Client: The target is the Stage 0 sporulation protein A homolog from Eubacteriales.

Target sequence: MRNMSYGVKKKKILIIEDDPVLNQGICLTLGRAEYEIEKAFCLEEARSRYKKESFDLVLLDFNLPDGSGYDFLKEIRQESKESILILTTNDLEIDMIKALGLRVDDYVTKPFSLMVLRARVEALLRCSSMDRRQEID

Starting nanobody, numbered sequentially along the chain: QVQLVESGGGLVQAGGSLRLSCAASGSLGSINTRGWYRQAPGKQRELVATINSDGILRYADSVKGRFTISRDNAKNTVYLQMNSLKPEDTAVYYCRHLLLRDDIVSEYWGQGTQVTVSS

Backbone model:
């Protein structure tokens, strides 16, 4: 299967956030030549995009207009290896995820700095690359 | 720091109207989204209506044509005019403000105001 960039594979990021201002702000902050960013503004759109492509990182806001990000997290964690960063408003959501045993790689709570979010995304994508190197190529 | 104060909820008969207000203390900055969510017992919180700093409006399908969101920036207040109310509109209504200022993303929620629509 050919991709858009012969010989250079970009890291693919799915951003799931219903607020257009925040979604665009995150995309601009994360914008780099090394990243290919896809956006979803609701749970249904997130499911559609996730079905069509593989992602190296999913950034998931739990507050979505058509359901809980928890349902999406449960759906994808059945089979997936990608990094997941949860964007949340309170520690109760974090406690629920931990109590249910769902694997999540990082959490960011509001309020947060977009630059801090960028640093965390970069760290997750760096760690994912190291994990792949330790596996059979 | 922003504090949100909701008002205007209450008990109303089906077909009636209510107007919710959400007054914000403190500066909202130039980039923001303000609006309303609601939560009925046993259900997940859902979007009702939002207005962003550019004036772009968004409504849940279930309230289109019946509810109108508006703002008065001089008073730092957002309004939700709710007409033709139905029993299924019964919920706690929450004011929400999302701000992007100085690269900081902040989210504020009101304490909620009860709307009860009787048949």
């Amino acid at each position: 299967m050919r991709n858009m960039s012969y010989g250079v594979k970009k890291k693919k990021i799915l951003i799931i956030e219903d607020d257009p201002v925040l979604n665009q702000g995150i995309c601009l902050t994360l914008g780099r030549a090394e990243y290919e960013i896809e956006k979803a503004f609701c749970l249904e759109e997130a499911r559609s995009r996730y079905k069509k492509e593989s992602f190296d990182l999913v950034l998931l806001d739990f507050n979505l207009p058509d359901g809980s990000g928890y349902d999406f997290l449960k759906e994808i964690r059945q089979e997936s290896k990608e990094s997941i960063l949860i964007l949340t408003t309170n520690d109760l959501e974090i406690d629920m995820i931990k109590a249910l045993g769902l694997r999540v790689d990082d959490y960011v709570t509001k309020p947060f700095s977009l630059m801090v979010l960028r640093a965390r995304v970069e760290a997750l994508l760096r760690c994912s690359s190291m994990d792949r190197r330790q596996e059979i190529d | 720091q922003v504090q949100l104060v909701e008002s205007g909820g209450g008990l109303v008969q089906a077909g009636g109207s209510l107007r919710l207000s959400c007054a914000a203390s403190g500066s909202l900055g130039s980039i923001n989204t303000r609006g309303w969510y609601r939560q009925a017992p046993g259900k997940q919180r859902e979007l009702v209506a939002t207005i962003n700093s550019d004036g772009i409006l968004r409504y849940a399908d279930s309230v289109k044509g019946r509810f109108t969101i508006s703002r008065d920036n001089a008073k730092n207040t957002v309004y939700l005019q709710m007409n033709s109310l139905k029993p299924e509109d019964t919920a706690v209504y929450y004011c929400r403000h999302l701000l992007l200022r100085d690269d900081i993303v902040s989210e504020y929620w009101g304490q909620g105001t009860q709307v009860t629509v009787s048949s």

Consultant: The structures and every shift in binding here come from computation, not measurement.

Client: What happens in the first step, R58W in the binder's CDR2?

Consultant: Computed binding goes down. Arginine forms a salt bridge with the target's D18 and a hydrogen bond to its backbone. Tryptophan trades both for packing against the target's P65, apparently a poor exchange. The binder's framework residues Y37 and Q44 also lose hydrogen bonds to the target's D18 and S68, respectively. The starting nanobody remains the working design.

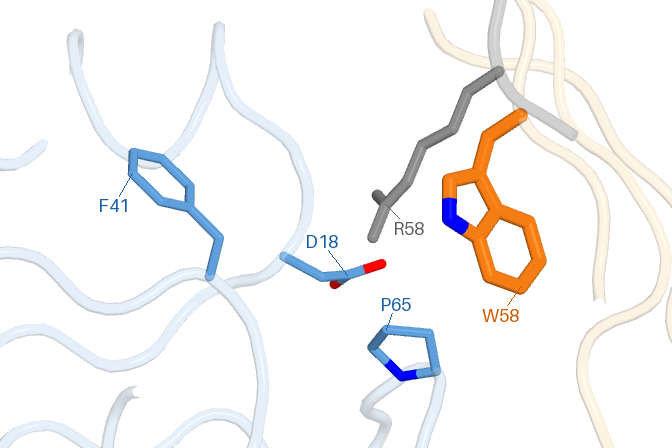
R58W near the target's D18, F41 and P65, with the old side chain gray, the new one orange and target residues blue. Here and below, any dashes link polar atoms that lie close in one sampled model; the text counts only contacts that most of the models share.

Client: What about V105G in CDR3?

Consultant: It comes out far behind in the prediction. Valine rests against the target's L22, F112 and L114, and its backbone hydrogen-bonds to that of F112. The glycine variant cannot be placed reliably on the target. Removing the side chain probably costs a hydrophobic anchor and loosens the loop.

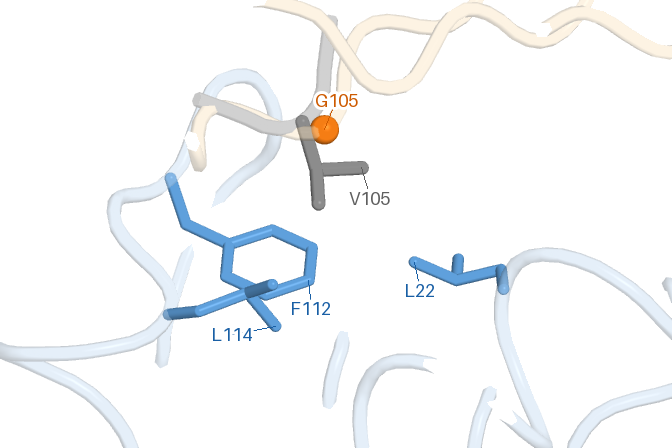
V105G with the target's L22, F112 and L114.

Client: And R101S, in the same loop?

Consultant: Computed binding holds about level. Neither arginine nor serine makes a lasting contact with the target, which may explain the tolerance. The binder's Q44 gains a hydrogen bond to the target's D71, without evident benefit. The edit is not kept.

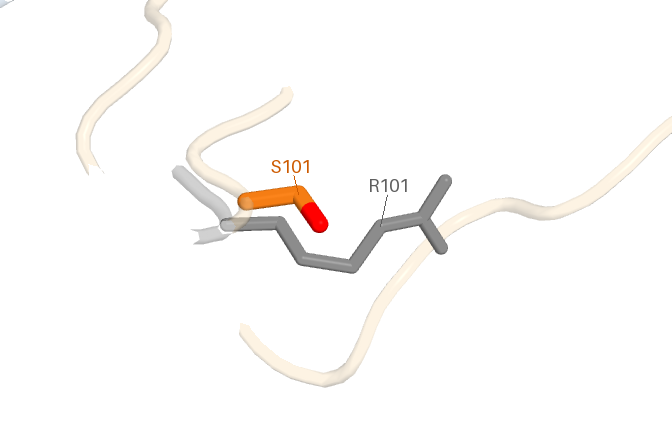
R101S, with no target residue near enough to draw.

Client: How do L100K and S106I fare together in CDR3?

Consultant: Computed binding goes down sharply. Beforehand, the binder's L100 lies against the target's L114, while S106 only grazes the target's P111. Afterward, there is no dependable bound arrangement to inspect. A charge at a hydrophobic contact is a plausible cause, but this step cannot separate the edits.

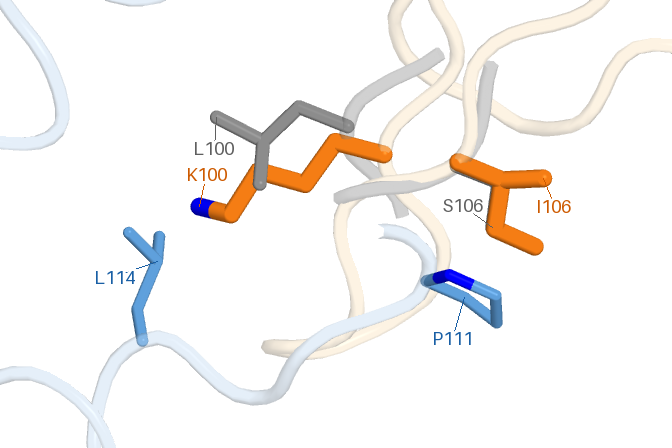
L100K and S106I with the target's P111 and L114.

Client: What comes of L98I with E107Q, also in CDR3?

Consultant: The pair comes out behind in the prediction. Leucine contacts the target's D19 and L22, whereas isoleucine, branching nearer the backbone, keeps only D19. Glutamine still lies against the target's K110, but a hydrogen bond replaces glutamate's salt bridge. Either loss could matter.

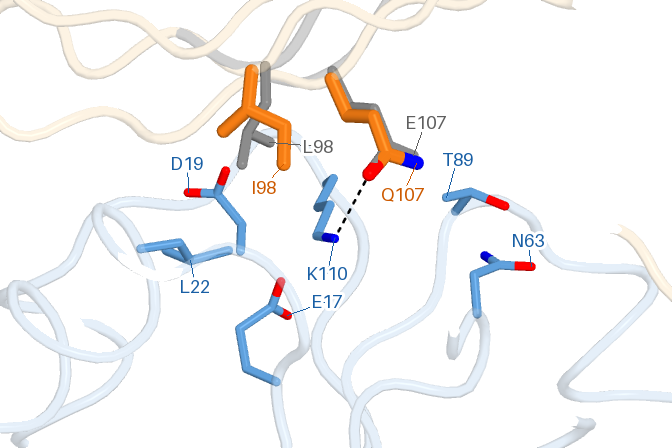
L98I and E107Q among target residues including D19, L22 and K110.

Client: Suppose R58V is combined with V105F?

Consultant: The prediction puts that far behind. No trustworthy placement emerges, so the new contacts are unknown. Valine cannot reproduce arginine's salt bridge to the target's D18, and phenylalanine may be too bulky beside the target's L22, F112 and L114. Their shares of the loss are unresolved.

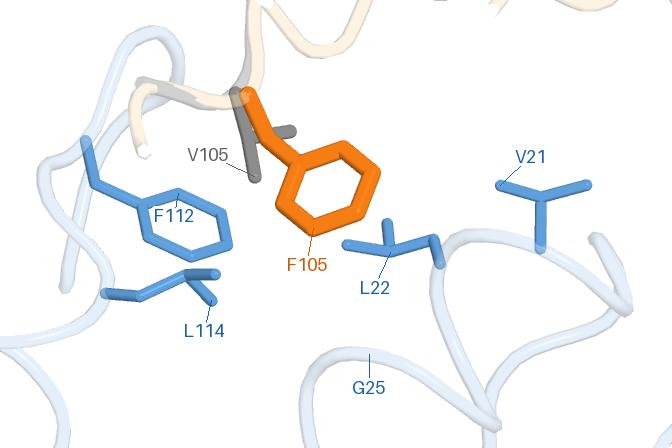
V105F among target residues including L22, F112 and L114.

Client: How about I31W in CDR1, together with R58Y?

Consultant: Here computed binding goes down. Tryptophan, like isoleucine, only brushes the target's V21. Tyrosine gives up arginine's bonds to the target's D18 and scarcely reaches the target's P65, while the binder's Y37 also loses its hydrogen bond to D18. The resemblance to R58W points toward position 58, though I31W may contribute.

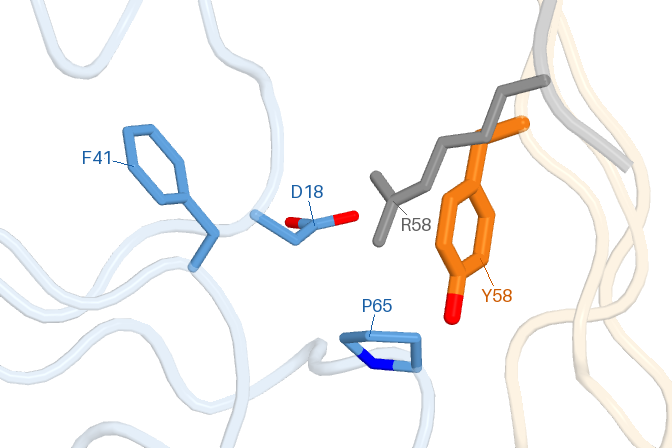
R58Y with the target's D18, F41 and P65.

Client: What does D103N do in CDR3?

Consultant: It comes out roughly even in the prediction. Both residues hydrogen-bond through their backbone to the backbone of the target's L114, an interaction that needs no side-chain charge. The working design is still the starting sequence.

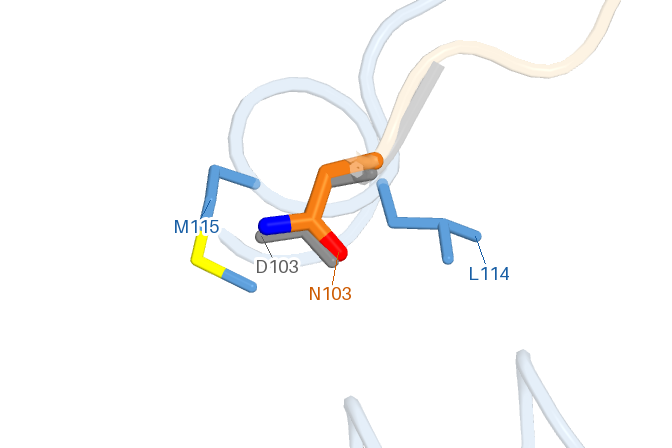
D103N beside the target's L114 and M115.

Client: And D103G, paired with N52T in CDR2?

Consultant: Computed binding goes up, and both edits enter the working design. Threonine settles against the target's V21, where asparagine had no consistent contact, and its methyl group plausibly suits that nonpolar neighbor. Glycine preserves the backbone bond to the target's L114 and may help the loop turn. The binder's Q44 loses its hydrogen bond to the target's S68. Neither edit can be credited alone.

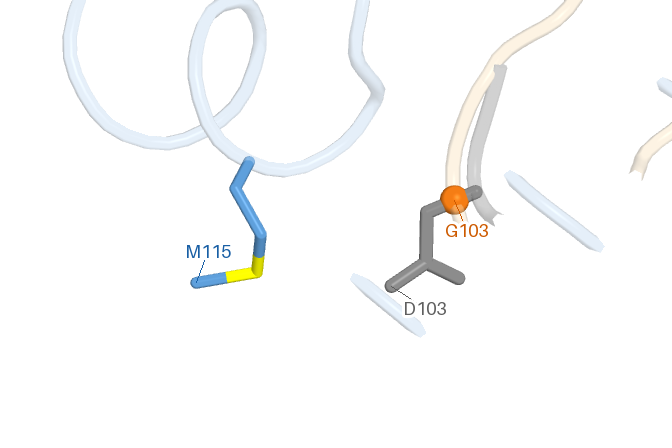
D103G beside the target's M115.

Client: From that design, what does N32F in CDR1 do?

Consultant: It comes out behind in the prediction. Asparagine hardly meets the target's V21, while phenylalanine presses against both V21 and L22, and the binder's L98 gains contact with the target's K110. However, the working design's salt bridges from binder R96 to target D19 and from binder E107 to target K110 disappear. The added packing seems not to repay that loss.

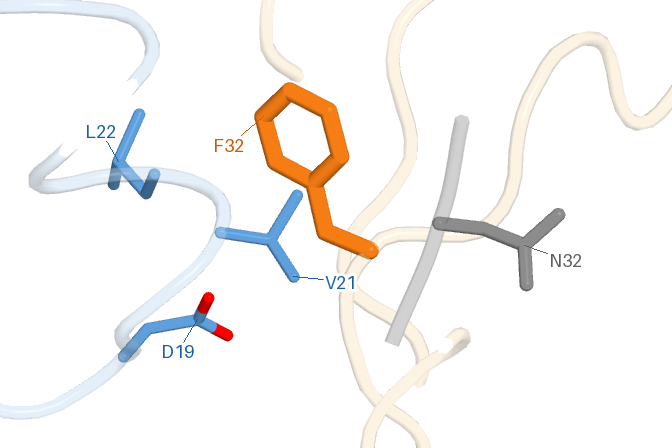
N32F with the target's D19, V21 and L22.

Client: What about L99Q in CDR3?

Consultant: This comes out ahead in the prediction and joins the working design. Neither leucine nor glutamine engages the target consistently, so the contacts do not explain the gain.

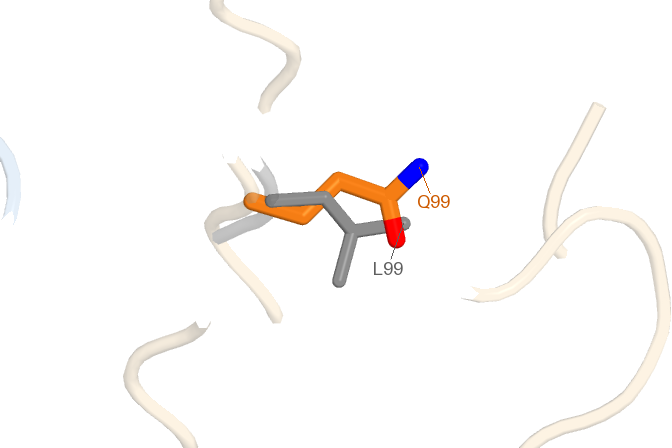
L99Q, with no target residue close enough to show.

Client: How does I31L with V105L fare?

Consultant: Computed binding goes down a long way. Position 31 still just skims the target's V21. Leucine at 105 keeps the target's L22 and F112, including the backbone bond, but exchanges L114 for K110. The binder's I104 loses its packing against the target's F112 and S113, and the binder's R96 loses its salt bridge to the target's D19. The longer side chain may displace CDR3, although V105L is not tested alone.

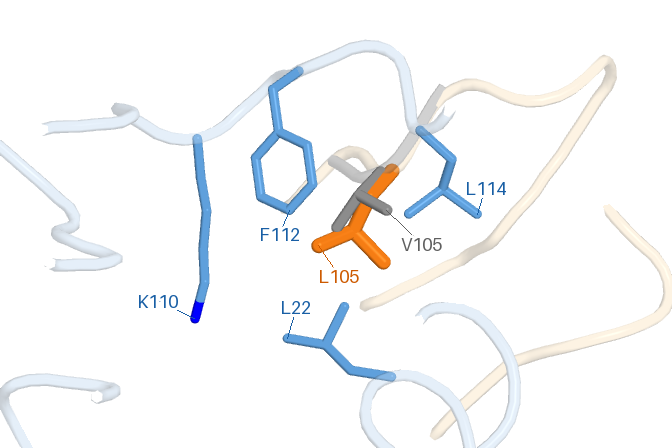
V105L with the target's L22, K110, F112 and L114.

Client: And L100I in CDR3?

Consultant: Computed binding goes up, so the working design takes this edit too. Both side chains lie against the target's V21 and L114. Isoleucine's shape may fit that hydrophobic surface better, but the unchanged partners leave the reason open.

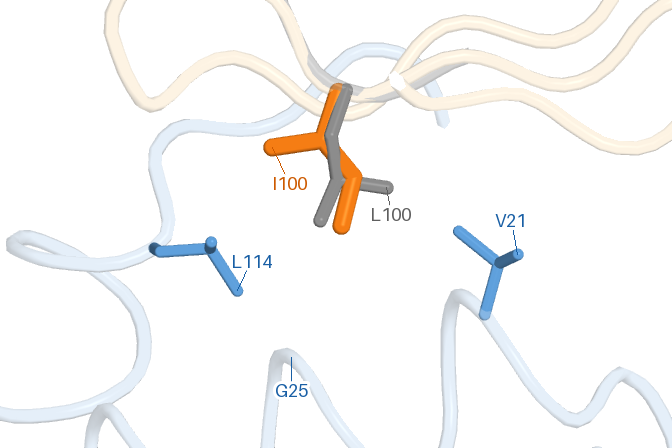
L100I with the target's V21, G25 and L114.

Client: What happens with R58K?

Consultant: The prediction is about even, and arginine stays. In the working design, it bonds with the side chain and backbone of the target's D18 and leans on the target's P20. Lysine makes only glancing contact with D18, so the contacts do not explain the tie. Positive charge near D18 may matter more than exact bonds, which would fit the neutral replacements all appearing in variants that fall behind.

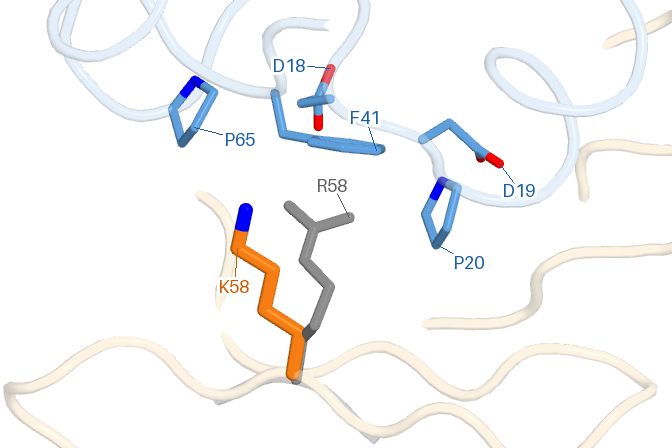
R58K among target residues including D18, D19 and P20.

Client: What does I104R in CDR3 bring?

Consultant: Computed binding is essentially unchanged. Isoleucine lies along the target's F112 and S113, whereas arginine rests on the target's P111. One contact may substitute for the others. The working design retains isoleucine.

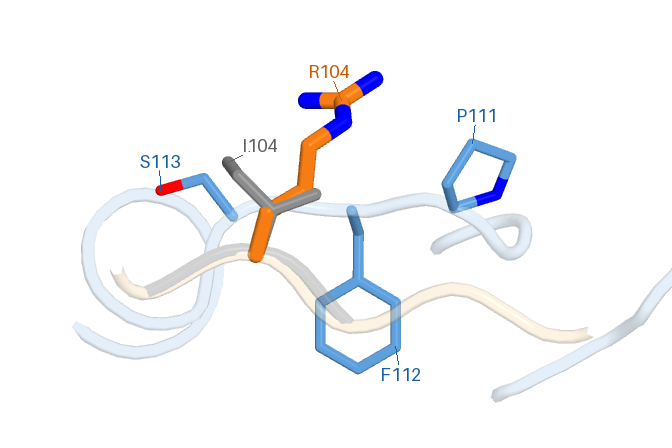
I104R with the target's P111, F112 and S113.

Client: How about N32Y?

Consultant: It comes out neither ahead nor behind in the prediction and is not adopted. Tyrosine, like asparagine, only grazes the target's V21, and the binder's T52 loses contact with the target's P20. Unlike phenylalanine earlier, this ring does not press into the interface or cost the salt bridges, which may be why it is tolerated.

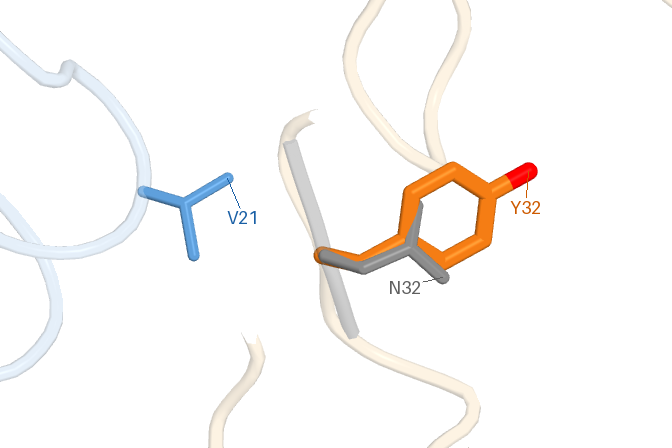
N32Y beside the target's V21.

Client: And L98R with I100M?

Consultant: That pair comes out far behind in the prediction. Arginine keeps leucine's packing against the target's D19 and L22 and adds salt bridges to the target's E17, D19 and D61, but sits near the target's positive K110. Methionine keeps the target's V21 and trades L114 for G25. Elsewhere, binder L47 meets target P65, binder R58 hydrogen-bonds to the backbone of target F41, and binder R96 is no longer close to K110. Burying a charge beside K110, or losing L114, may outweigh these gains, but neither edit is isolated.

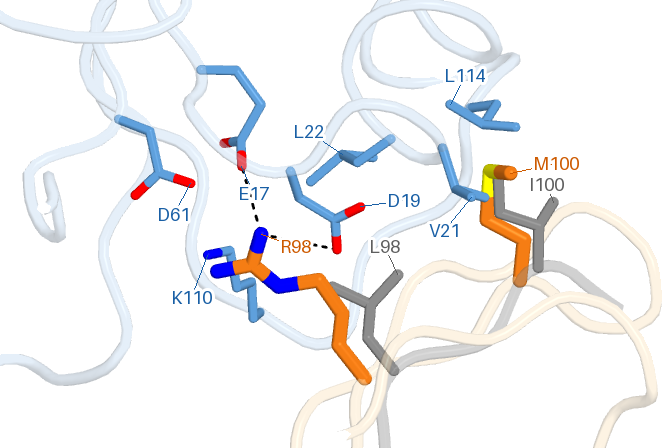
L98R and I100M among target residues including E17, D19, V21, D61, K110 and L114.

Client: Which design is best overall?

Consultant: The working design carrying N52T, L99Q, L100I and D103G. It comes out far ahead of the start in the prediction, with a confidently modelled interface.

Final sequence: QVQLVESGGGLVQAGGSLRLSCAASGSLGSINTRGWYRQAPGKQRELVATITSDGILRYADSVKGRFTISRDNAKNTVYLQMNSLKPEDTAVYYCRHLQIRDGIVSEYWGQGTQVTVSS

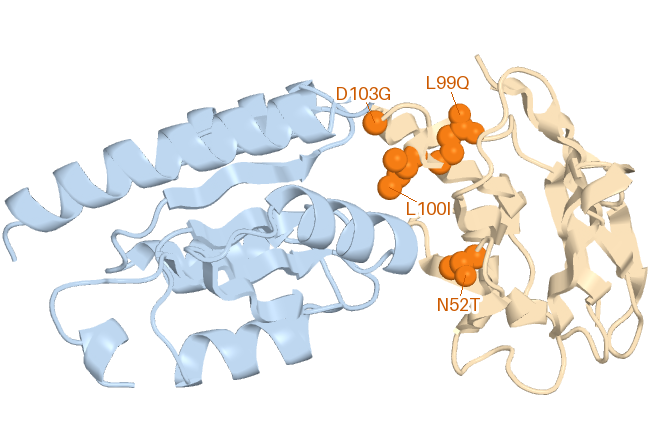
The whole final complex, with the target pale blue, the binder pale orange and side chains that differ from the start as orange spheres.

Client: What does this target want from a binder?

Consultant: The predictions favor closely fitted aliphatic side chains in CDR3 against the target's V21, L22, F112 and L114: leucine at 98, isoleucine at 100 and especially valine at 105. The backbones of binder positions 103 and 105 hydrogen-bond to the target's L114 and F112. Glutamine is favored at 99 for unclear reasons, and threonine at 52 with glycine at 103 is favored as a pair.

Around that patch, they favor complementary polar groups: a positive side chain at binder position 58 near the target's D18, the binder's T33 and R96 at the target's D19, and the binder's E107 at the target's K110. Binder positions 101 and 104 tolerate the replacements tried.

They argue against removing the side chain at 105 and, on evidence from paired edits, against enlarging it or putting positive charges at 98 or 100. They also disfavor aromatic packing that comes at the expense of existing salt bridges, as with R58W and N32F.